Mutations in a nanobody designed against an Ilumatobacter winged helix-turn-helix transcriptional regulator

Target sequence: MSTAAVACDLRVPVLSRVGKALADPTRCSILVCLLEGPHYPSDLAAHLGLTKANVSNHLTCLRGCGLVSATAEGRRVRYELADARLAHALADLYGLAAEIDLPSLGEGAA

Starting nanobody (VHH): QVQLVETGGGLVQPGGSLKLSCAASGSISGIVLTGWYRQAPGKQRELVATMLRSGKTYSEDSVKGRFTISRDNAKNTVYLQMNSLKPEDTAVYYCNALQLGGTFSRYWGQGTQVTVSS

Structure prediction before any mutation:
């Protein structure tokens, strides 16, 4: 088995696409809201203090990246996380990011 | 501040069934995900099945169709129904919960042994 070719041949565009989705603070806020349960776009807009158009644009991006799914409920669309594993991924990324911030902010003695 | 207690493990013959239970207690508000992991001797702990607070589930391909995660919200308990058990399913099964507050917190149970042997 070629270790270098296999290791270097990870499908990085798949990973990069997810990273681009997460680079926006608004999309991260939407994903956190969806951890607590499904939401309609109007609920997200009201909770986040955004326009429905802005939320809808972000949901389109998240759906296109495979991070959220949409279910039609009559004239409304209900959004939720597409995969339960996303909650684990968000928690791990948050933990890593918070640990980086903690050393830069609070490593001093009290 | 969440305690998780697994029950229901044991010894079973191939093709048999077991139902694991995980009861959560303590400060359980904000739990957004529950699930089951397993660890066979000498191997890494691996995800078996997980459930979002919304009820959406994921199961590993190797157990799909044989294992079903479910819950009883009134009892704060999540279950793993394991059917058509195989020797390869032998492991310690751990309950896991993810809690969202100002940060994320993870909790693990002590584990329950499942042994599939003739």
């Amino acid at each position: 088995m070629s270790t270098a070719a296999v290791a270097c041949d990870l499908r990085v565009p798949v990973l990069s696409r997810v990273g681009k989705a997460l680079a926006d603070p608004t999309r991260c806020s939407i994903l956190v809201c969806l951890l607590e349960g499904p939401h309609y776009p109007s609920d997200l807009a009201a909770h986040l203090g955004l326009t429905k158009a802005n939320v809808s644009n972000h949901l389109t991006c998240l759906r296109g990246c495979g991070l959220v799914s949409a279910t039609a409920e009559g004239r409304r669309v209900r959004y939720e996380l597409a995969d339960a594993r996303l909650a684990h991924a968000l928690a791990d990324l948050y933990g890593l990011a918070a640990e980086i911030d903690l050393p830069s902010l609070g490593e001093g003695a009290a | 501040q969440v305690q998780l207690v697994e029950t229901g493990g044991g010894l079973v013959q191939p093709g048999g069934s077991l139902k694991l239970s995980c009861a959560a207690s303590g400060s359980i508000s904000g739990i957004v995900l529950t699930g089951w992991y397993r660890q066979a001797p000498g191997k890494q702990r691996e995800l078996v099945a997980t459930m979002l607070r919304s009820g959406k589930t994921y199961s590993e391909d190797s157990v799909k169709g044989r294992f079903t995660i479910s819950r009883d919200n009134a009892k704060n308990t999540v279950y793993l129904q394991m059917n058509s058990l195989k020797p390869e399913d032998t492991a310690v099964y751990y309950c896991n919960a993810l809690q969202l507050g100002g940060t994320f917190s993870r909790y693990w149970g002590q584990g329950t042994q499942v042994t599939v042997s003739s």

The site on the regulator was mostly helical. One part ran from target Val32 to Pro38, and the other from a strand at Glu80 through a short loop into the helix carrying Ala84, Arg85, His88, Ala91 and Tyr94. All structures and binding outcomes here were predicted by computer, and none was measured. Residues are numbered sequentially along each chain, not by an antibody scheme. Each mutant was made from and compared with the template, the best design up to that point.

Mutant 1. Y58F/R106I altered two polar contacts. Binder Tyr58 had packed against and hydrogen-bonded to target Arg85, while binder Arg106 had formed hydrogen bonds with target His88 and a salt bridge with Asp92. Predicted affinity fell sharply, and the starting design remained the template. The mutant could not be placed on the target with confidence. Neither new side chain could make the old hydrogen bonds, a plausible cause, though the two effects could not be separated.

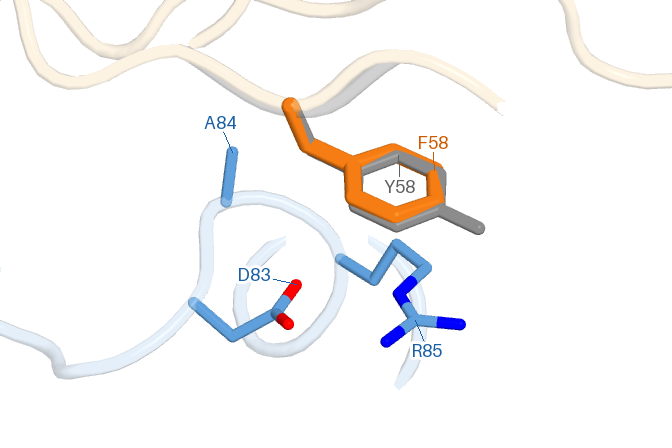
Y58F laid onto the template's pose, with the old side chain in gray, the new one in orange, and target Asp83, Ala84 and Arg85 in blue. The close-ups each come from a single predicted structure, whose polar contacts are dashed; the text follows the consensus of the predictions, so the two can differ.

Mutant 2. V32I/G102R changed binder Val32 in CDR1, which lay against target Leu35 and Glu36, and binder Gly102 in CDR3, which grazed target Tyr94. In the model, the pair made the binder stickier toward the target, and it became the template. Ile32 kept the same partners, and Arg102 still only brushed Tyr94. Binder Leu47 and Thr50 gained packing on target His88, while the hydrogen bond from binder Tyr58 to target Arg85 was among the contacts lost. The larger isoleucine may have filled the space beside Leu35 better, but neither mutation was tested alone.

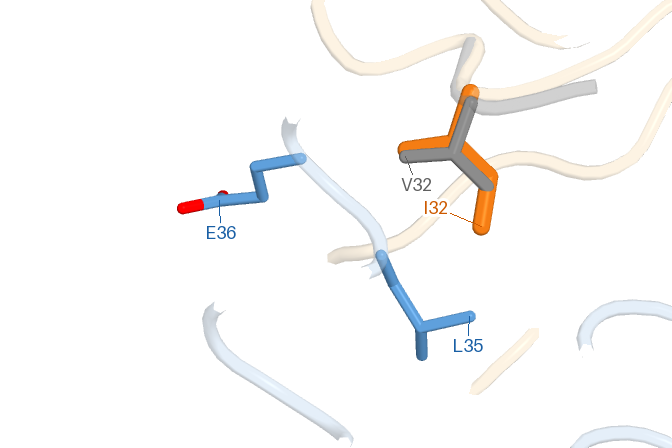
V32I beside target Leu35 and Glu36.

Mutant 3. S105T added a methyl group to binder Ser105, a CDR3 residue with no lasting contact with the target. The prediction was essentially flat binding, and the template was kept. Thr105 found no consistent partner either, so this small change probably had little to act on.

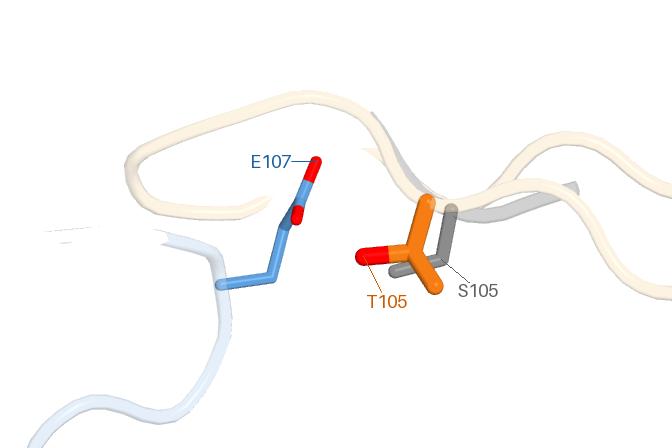
S105T shown with target Glu107.

Mutant 4. R106T shortened binder Arg106 in CDR3, which had hydrogen-bonded to the side chain and backbone of target His88 and paired with Asp92. Judged against the template, the modelled hold on the target was far looser, and the mutation was dropped. Thr106 only skimmed His88. Binder Leu52 regained packing on target Leu81, and binder Tyr58 its hydrogen bond to target Arg85, without making up the difference. The likely cost was that threonine supplied no polar bond to this helix in place of those removed.

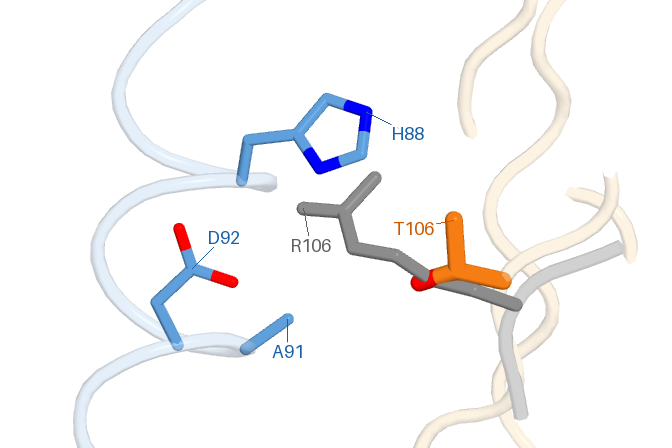
R106T with target His88, Ala91 and Asp92.

Mutant 5. L33F/F104L exchanged residue types between CDR1 and CDR3. Binder Leu33 had rested on target Ala87 and His88, and binder Phe104 on target Leu35, Ala91 and Tyr94. Predicted affinity went down steeply, and neither mutation was kept. Phe33 extended its contacts to Ala91, but Leu104 made only glancing contact with target Ala91 and Gly95, and binder framework residues Tyr37 and Leu47 came away from His88. Leucine seemed unable to cover the patch that the Phe104 ring had occupied, although added bulk at position 33 may also have shifted the fit.

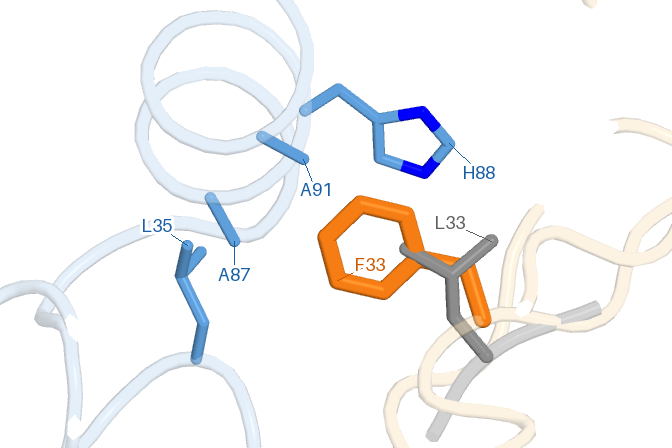
L33F with target Leu35, Ala87, His88 and Ala91.

Mutant 6. L52F/S54D changed two CDR2 residues: Leu52, which sat against target Ala84, and Ser54, which sat against target Pro38. The pair rendered the binder far less sticky in the prediction, and the template stood. No reliable pose emerged, so there were no new contacts to explain the loss. A ring may have been too bulky beside Ala84, or a carboxylate unwelcome near the proline and the site's acidic residues.

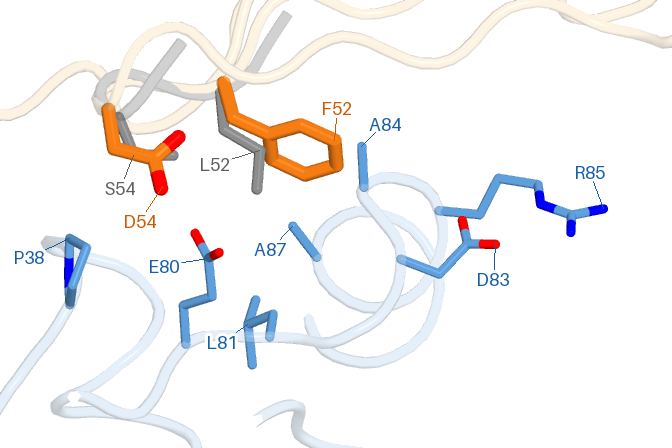
L52F/S54D laid onto the template's pose, with target residues including Pro38, Glu80, Leu81 and Ala84.

Mutant 7. Y58W/T103E replaced binder Tyr58 in CDR2, then packed against target Arg85, and binder Thr103 in CDR3, packed against target Tyr94. The computed call was that binding stayed about level, so the pair was not carried forward. Trp58 still lay on Arg85, and Glu103 kept its packing while adding a hydrogen bond to Tyr94. A different aromatic ring appeared acceptable against the arginine. The new bond may have gained little over bonding to water, or the two mutations may have offset each other.

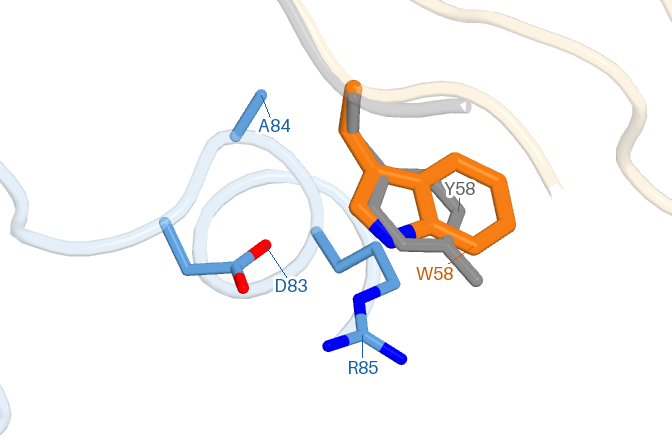
Y58W beside target Asp83, Ala84 and Arg85.

Mutant 8. L52V/L98F shrank binder Leu52, which touched target Ala84, and enlarged binder Leu98 in CDR3, which touched target Ala91. Compared with the template, the predicted grip was much looser, and both leucines were retained. The complex had no dependable arrangement. Packing against alanine brings a side chain close to the helix backbone, so valine may have fallen short or phenylalanine may have crowded the helix.

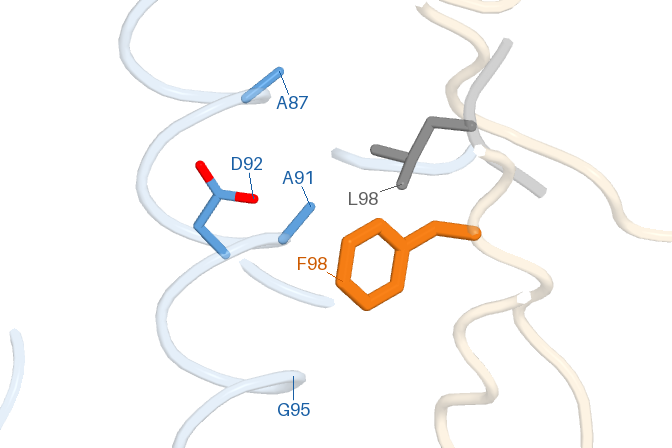
L98F with target Ala87, Ala91, Asp92 and Gly95.

Mutant 9. N96A/F104A cut two CDR3 side chains back to methyl groups. Binder Asn96 had only brushed target His88, whereas binder Phe104 had packed against target Leu35, Ala91 and Tyr94. Expected affinity dropped a long way, and the mutant was set aside. Its position on the target was uncertain. Removing a ring that bridged both parts of the site seemed the likelier cause, though a share for Asn96 could not be excluded.

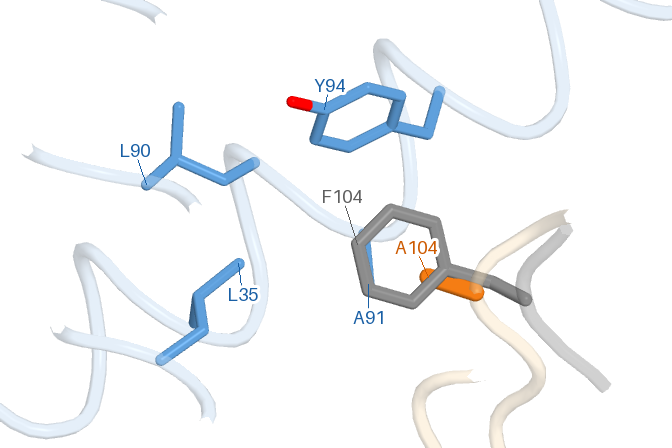
F104A with target Leu35, Leu90, Ala91 and Tyr94.

Mutant 10. Y58E put an acidic side chain where the ring of binder Tyr58 had lain against target Arg85. As modelled, this left the binder much less sticky toward the target, and tyrosine stayed. Glutamate could in principle have paired with the arginine, but no trustworthy pose was found. Taken with the tolerance of tryptophan in mutant 7, this suggested that a broad aromatic face suited Arg85 better than an opposite charge. Nearby target Asp83 may also have repelled the glutamate.

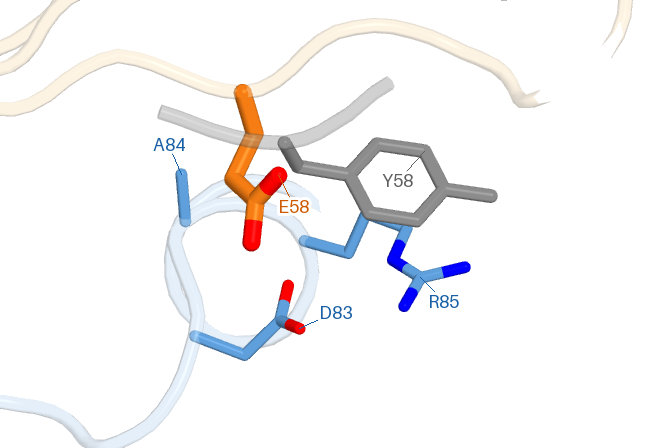
Y58E with target Asp83, Ala84 and Arg85.

Mutant 11. L52S/F104N made two hydrophobic binder residues polar. Leu52 had covered target Ala84, and Phe104 had covered target Leu35, Ala91 and Tyr94. The call was a large fall in predicted binding, leaving the template unchanged. The model settled on no convincing complex. Small polar side chains probably could not shield these nonpolar surfaces from water. This agreed with the earlier mutants at both positions, although none had isolated either residue.

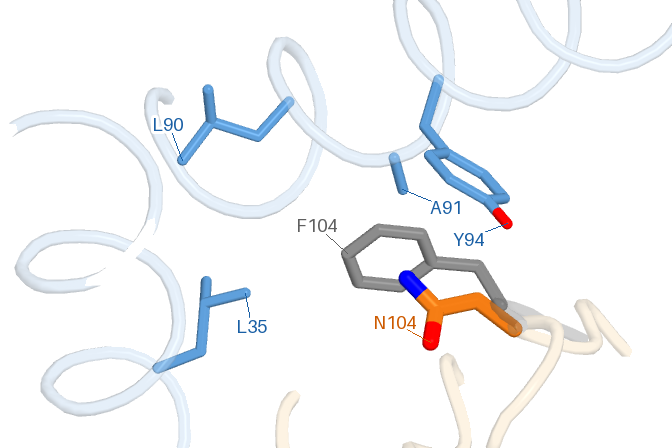
F104N laid onto the template's pose, with target Leu35, Leu90, Ala91 and Tyr94.

Mutant 12. L100A/R106L changed two CDR3 residues. Binder Leu100 had packed against the target's Val32, Leu35 and Glu36, and binder Arg106 had bonded to target His88 and Asp92. Set against the template, the computed hold was far weaker, and the pair was discarded. No binding geometry could be assigned with confidence. Leucine at 106 could not hydrogen-bond to His88, echoing mutant 4, and alanine at 100 probably gave up packing as well.

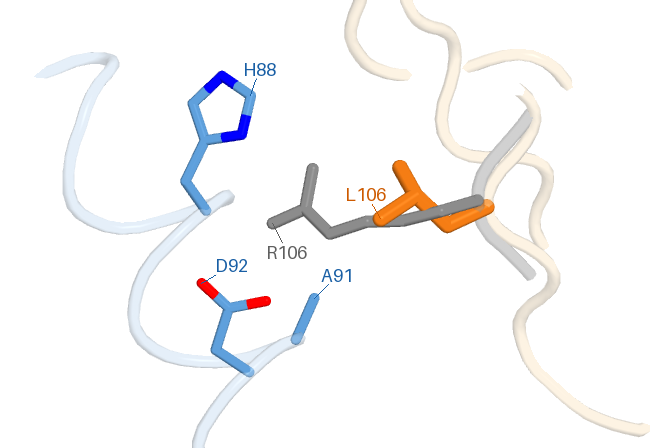
R106L laid onto the template's pose, with target His88, Ala91 and Asp92.

Mutant 13. K56R/L98Y replaced binder Lys56 in CDR2, which formed a salt bridge with target Glu80 and lay along Ala82 and Asp83, and binder Leu98, which touched target Ala91. Predicted affinity declined greatly, and neither mutation was adopted. The pose was too uncertain to read contacts from. Arginine preserved the charge, and mutant 8 had also carried a ring at 98, so crowding at Ala91 was a reasonable guess. A poor fit of the larger arginine remained possible.

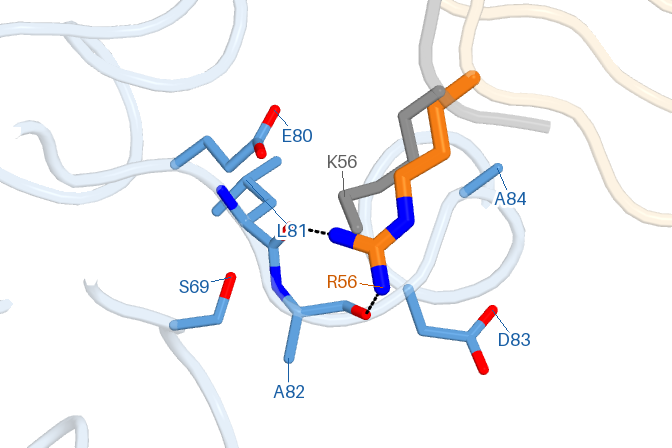
K56R with target Ser69 and the stretch from Glu80 to Ala84.

Mutant 14. R53K/S54G altered neighbors in CDR2. Binder Arg53 had packed against target Glu36 and hydrogen-bonded to its backbone, and binder Ser54 had rested on target Pro38. The pair made the binder stickier in the model and became the template. Lys53 formed a salt bridge with Glu36, while Gly54 lightly touched target Gly37 and Pro38. Binder Leu52, Tyr58 and Leu98 recovered interactions with target Leu81, Arg85 and Ala87, respectively, although binder Tyr37, Leu47 and Thr50 lost some with His88. The new charge pair, a loop allowed to resettle by glycine, or both could have accounted for the gain.

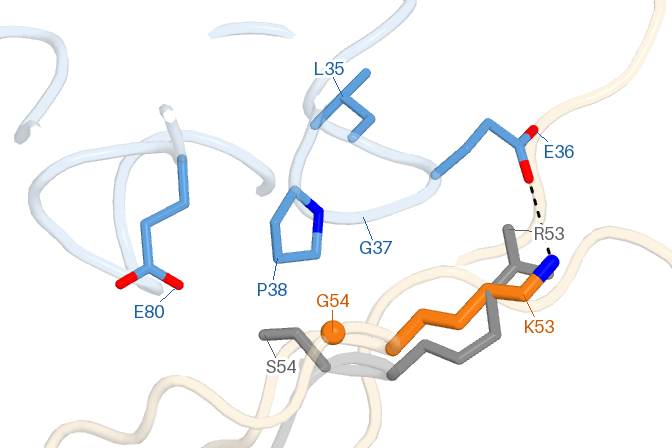
R53K/S54G with target Leu35, Glu36, Gly37, Pro38 and Glu80.

Mutant 15. R106D reversed the charge of binder Arg106, which still hydrogen-bonded to target His88 and formed a salt bridge with Asp92. The prediction was that binding went up, and this mutant became the template. Asp106 lost the salt bridge and the backbone bond but kept a hydrogen bond to the His88 side chain. Binder Asn96 now also hydrogen-bonded to that histidine and binder Leu98 packed against it, while binder Phe104 lost contact with target Leu90. The salt bridge was thus dispensable in this template. Bonding to His88, which aspartate managed and threonine had not, seemed to be what mattered.

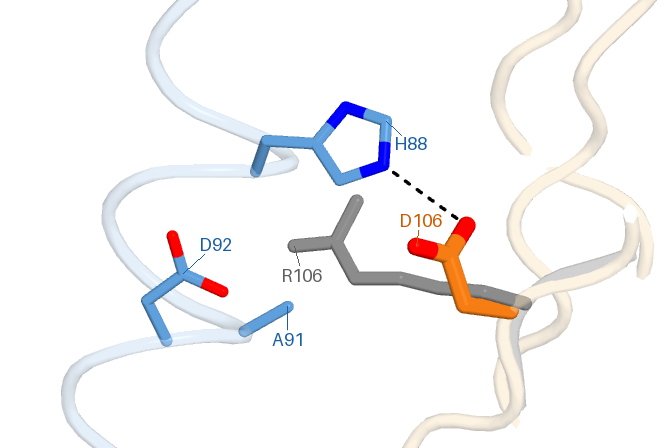
R106D with target His88, Ala91 and Asp92.

Mutant 16. T50Q lengthened binder Thr50 in CDR2, which had packed against target Ala84. Judged against the template, the predicted hold was neither appreciably firmer nor looser, and threonine was kept. Gln50 still touched Ala84, and it also packed against target Arg85 and hydrogen-bonded to its backbone. The added contacts brought no evident benefit, perhaps because ordering a flexible polar side chain cost as much as they returned.

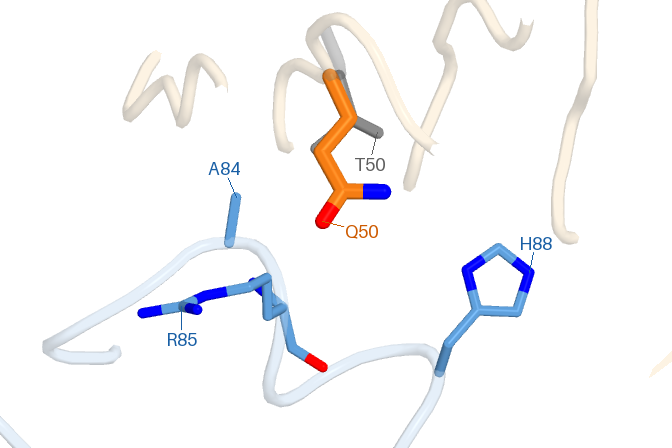
T50Q with target Ala84, Arg85 and His88.

The best design overall was mutant 15, which carried V32I/R53K/S54G/G102R/R106D. Its predicted binding was far better than that of the starting nanobody, and its interface was modelled with confidence.

Final nanobody: QVQLVETGGGLVQPGGSLKLSCAASGSISGIILTGWYRQAPGKQRELVATMLKGGKTYSEDSVKGRFTISRDNAKNTVYLQMNSLKPEDTAVYYCNALQLGRTFSDYWGQGTQVTVSS

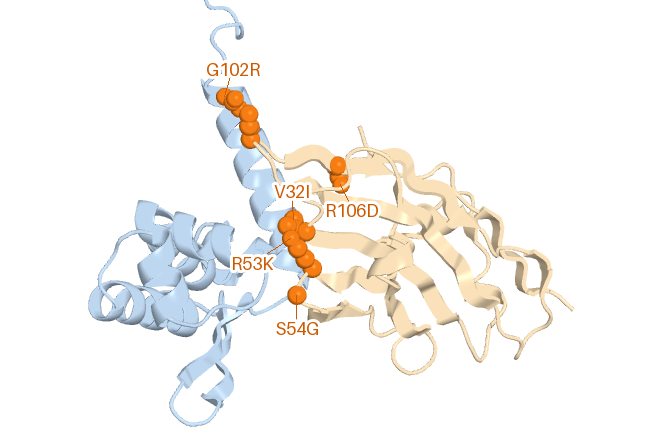
The whole final complex, with the target in pale blue, the binder in pale orange, and side chains that differ from the start as orange spheres.

The predictions favored a binder that laid hydrophobic side chains across the target's helices. Binder Phe104 spanned target Leu35, Ala91 and Tyr94, and binder Ile32 and Leu100 joined it on Leu35. Leucines at binder positions 33, 52 and 98 covered the face formed by target Ala84, Ala87 and Ala91. Around this core, the favored residues were an aromatic at 58 against target Arg85, lysines at 53 and 56 opposite target Glu36 and Glu80, and glycine at 54, which arrived together with Lys53. Position 106 did best as a hydrogen-bond partner for target His88, with aspartate preferred over arginine and supported by binder Asn96. The substitutions tried at binder positions 50, 103 and 105 made little apparent difference.

The clearest choices to avoid, according to the predictions, were glutamate at 58 and a side chain at 106 that did not bond to His88. Replacing Phe104 or Leu52, or putting a ring at 98, was also consistently disfavored, although that evidence came entirely from double mutants.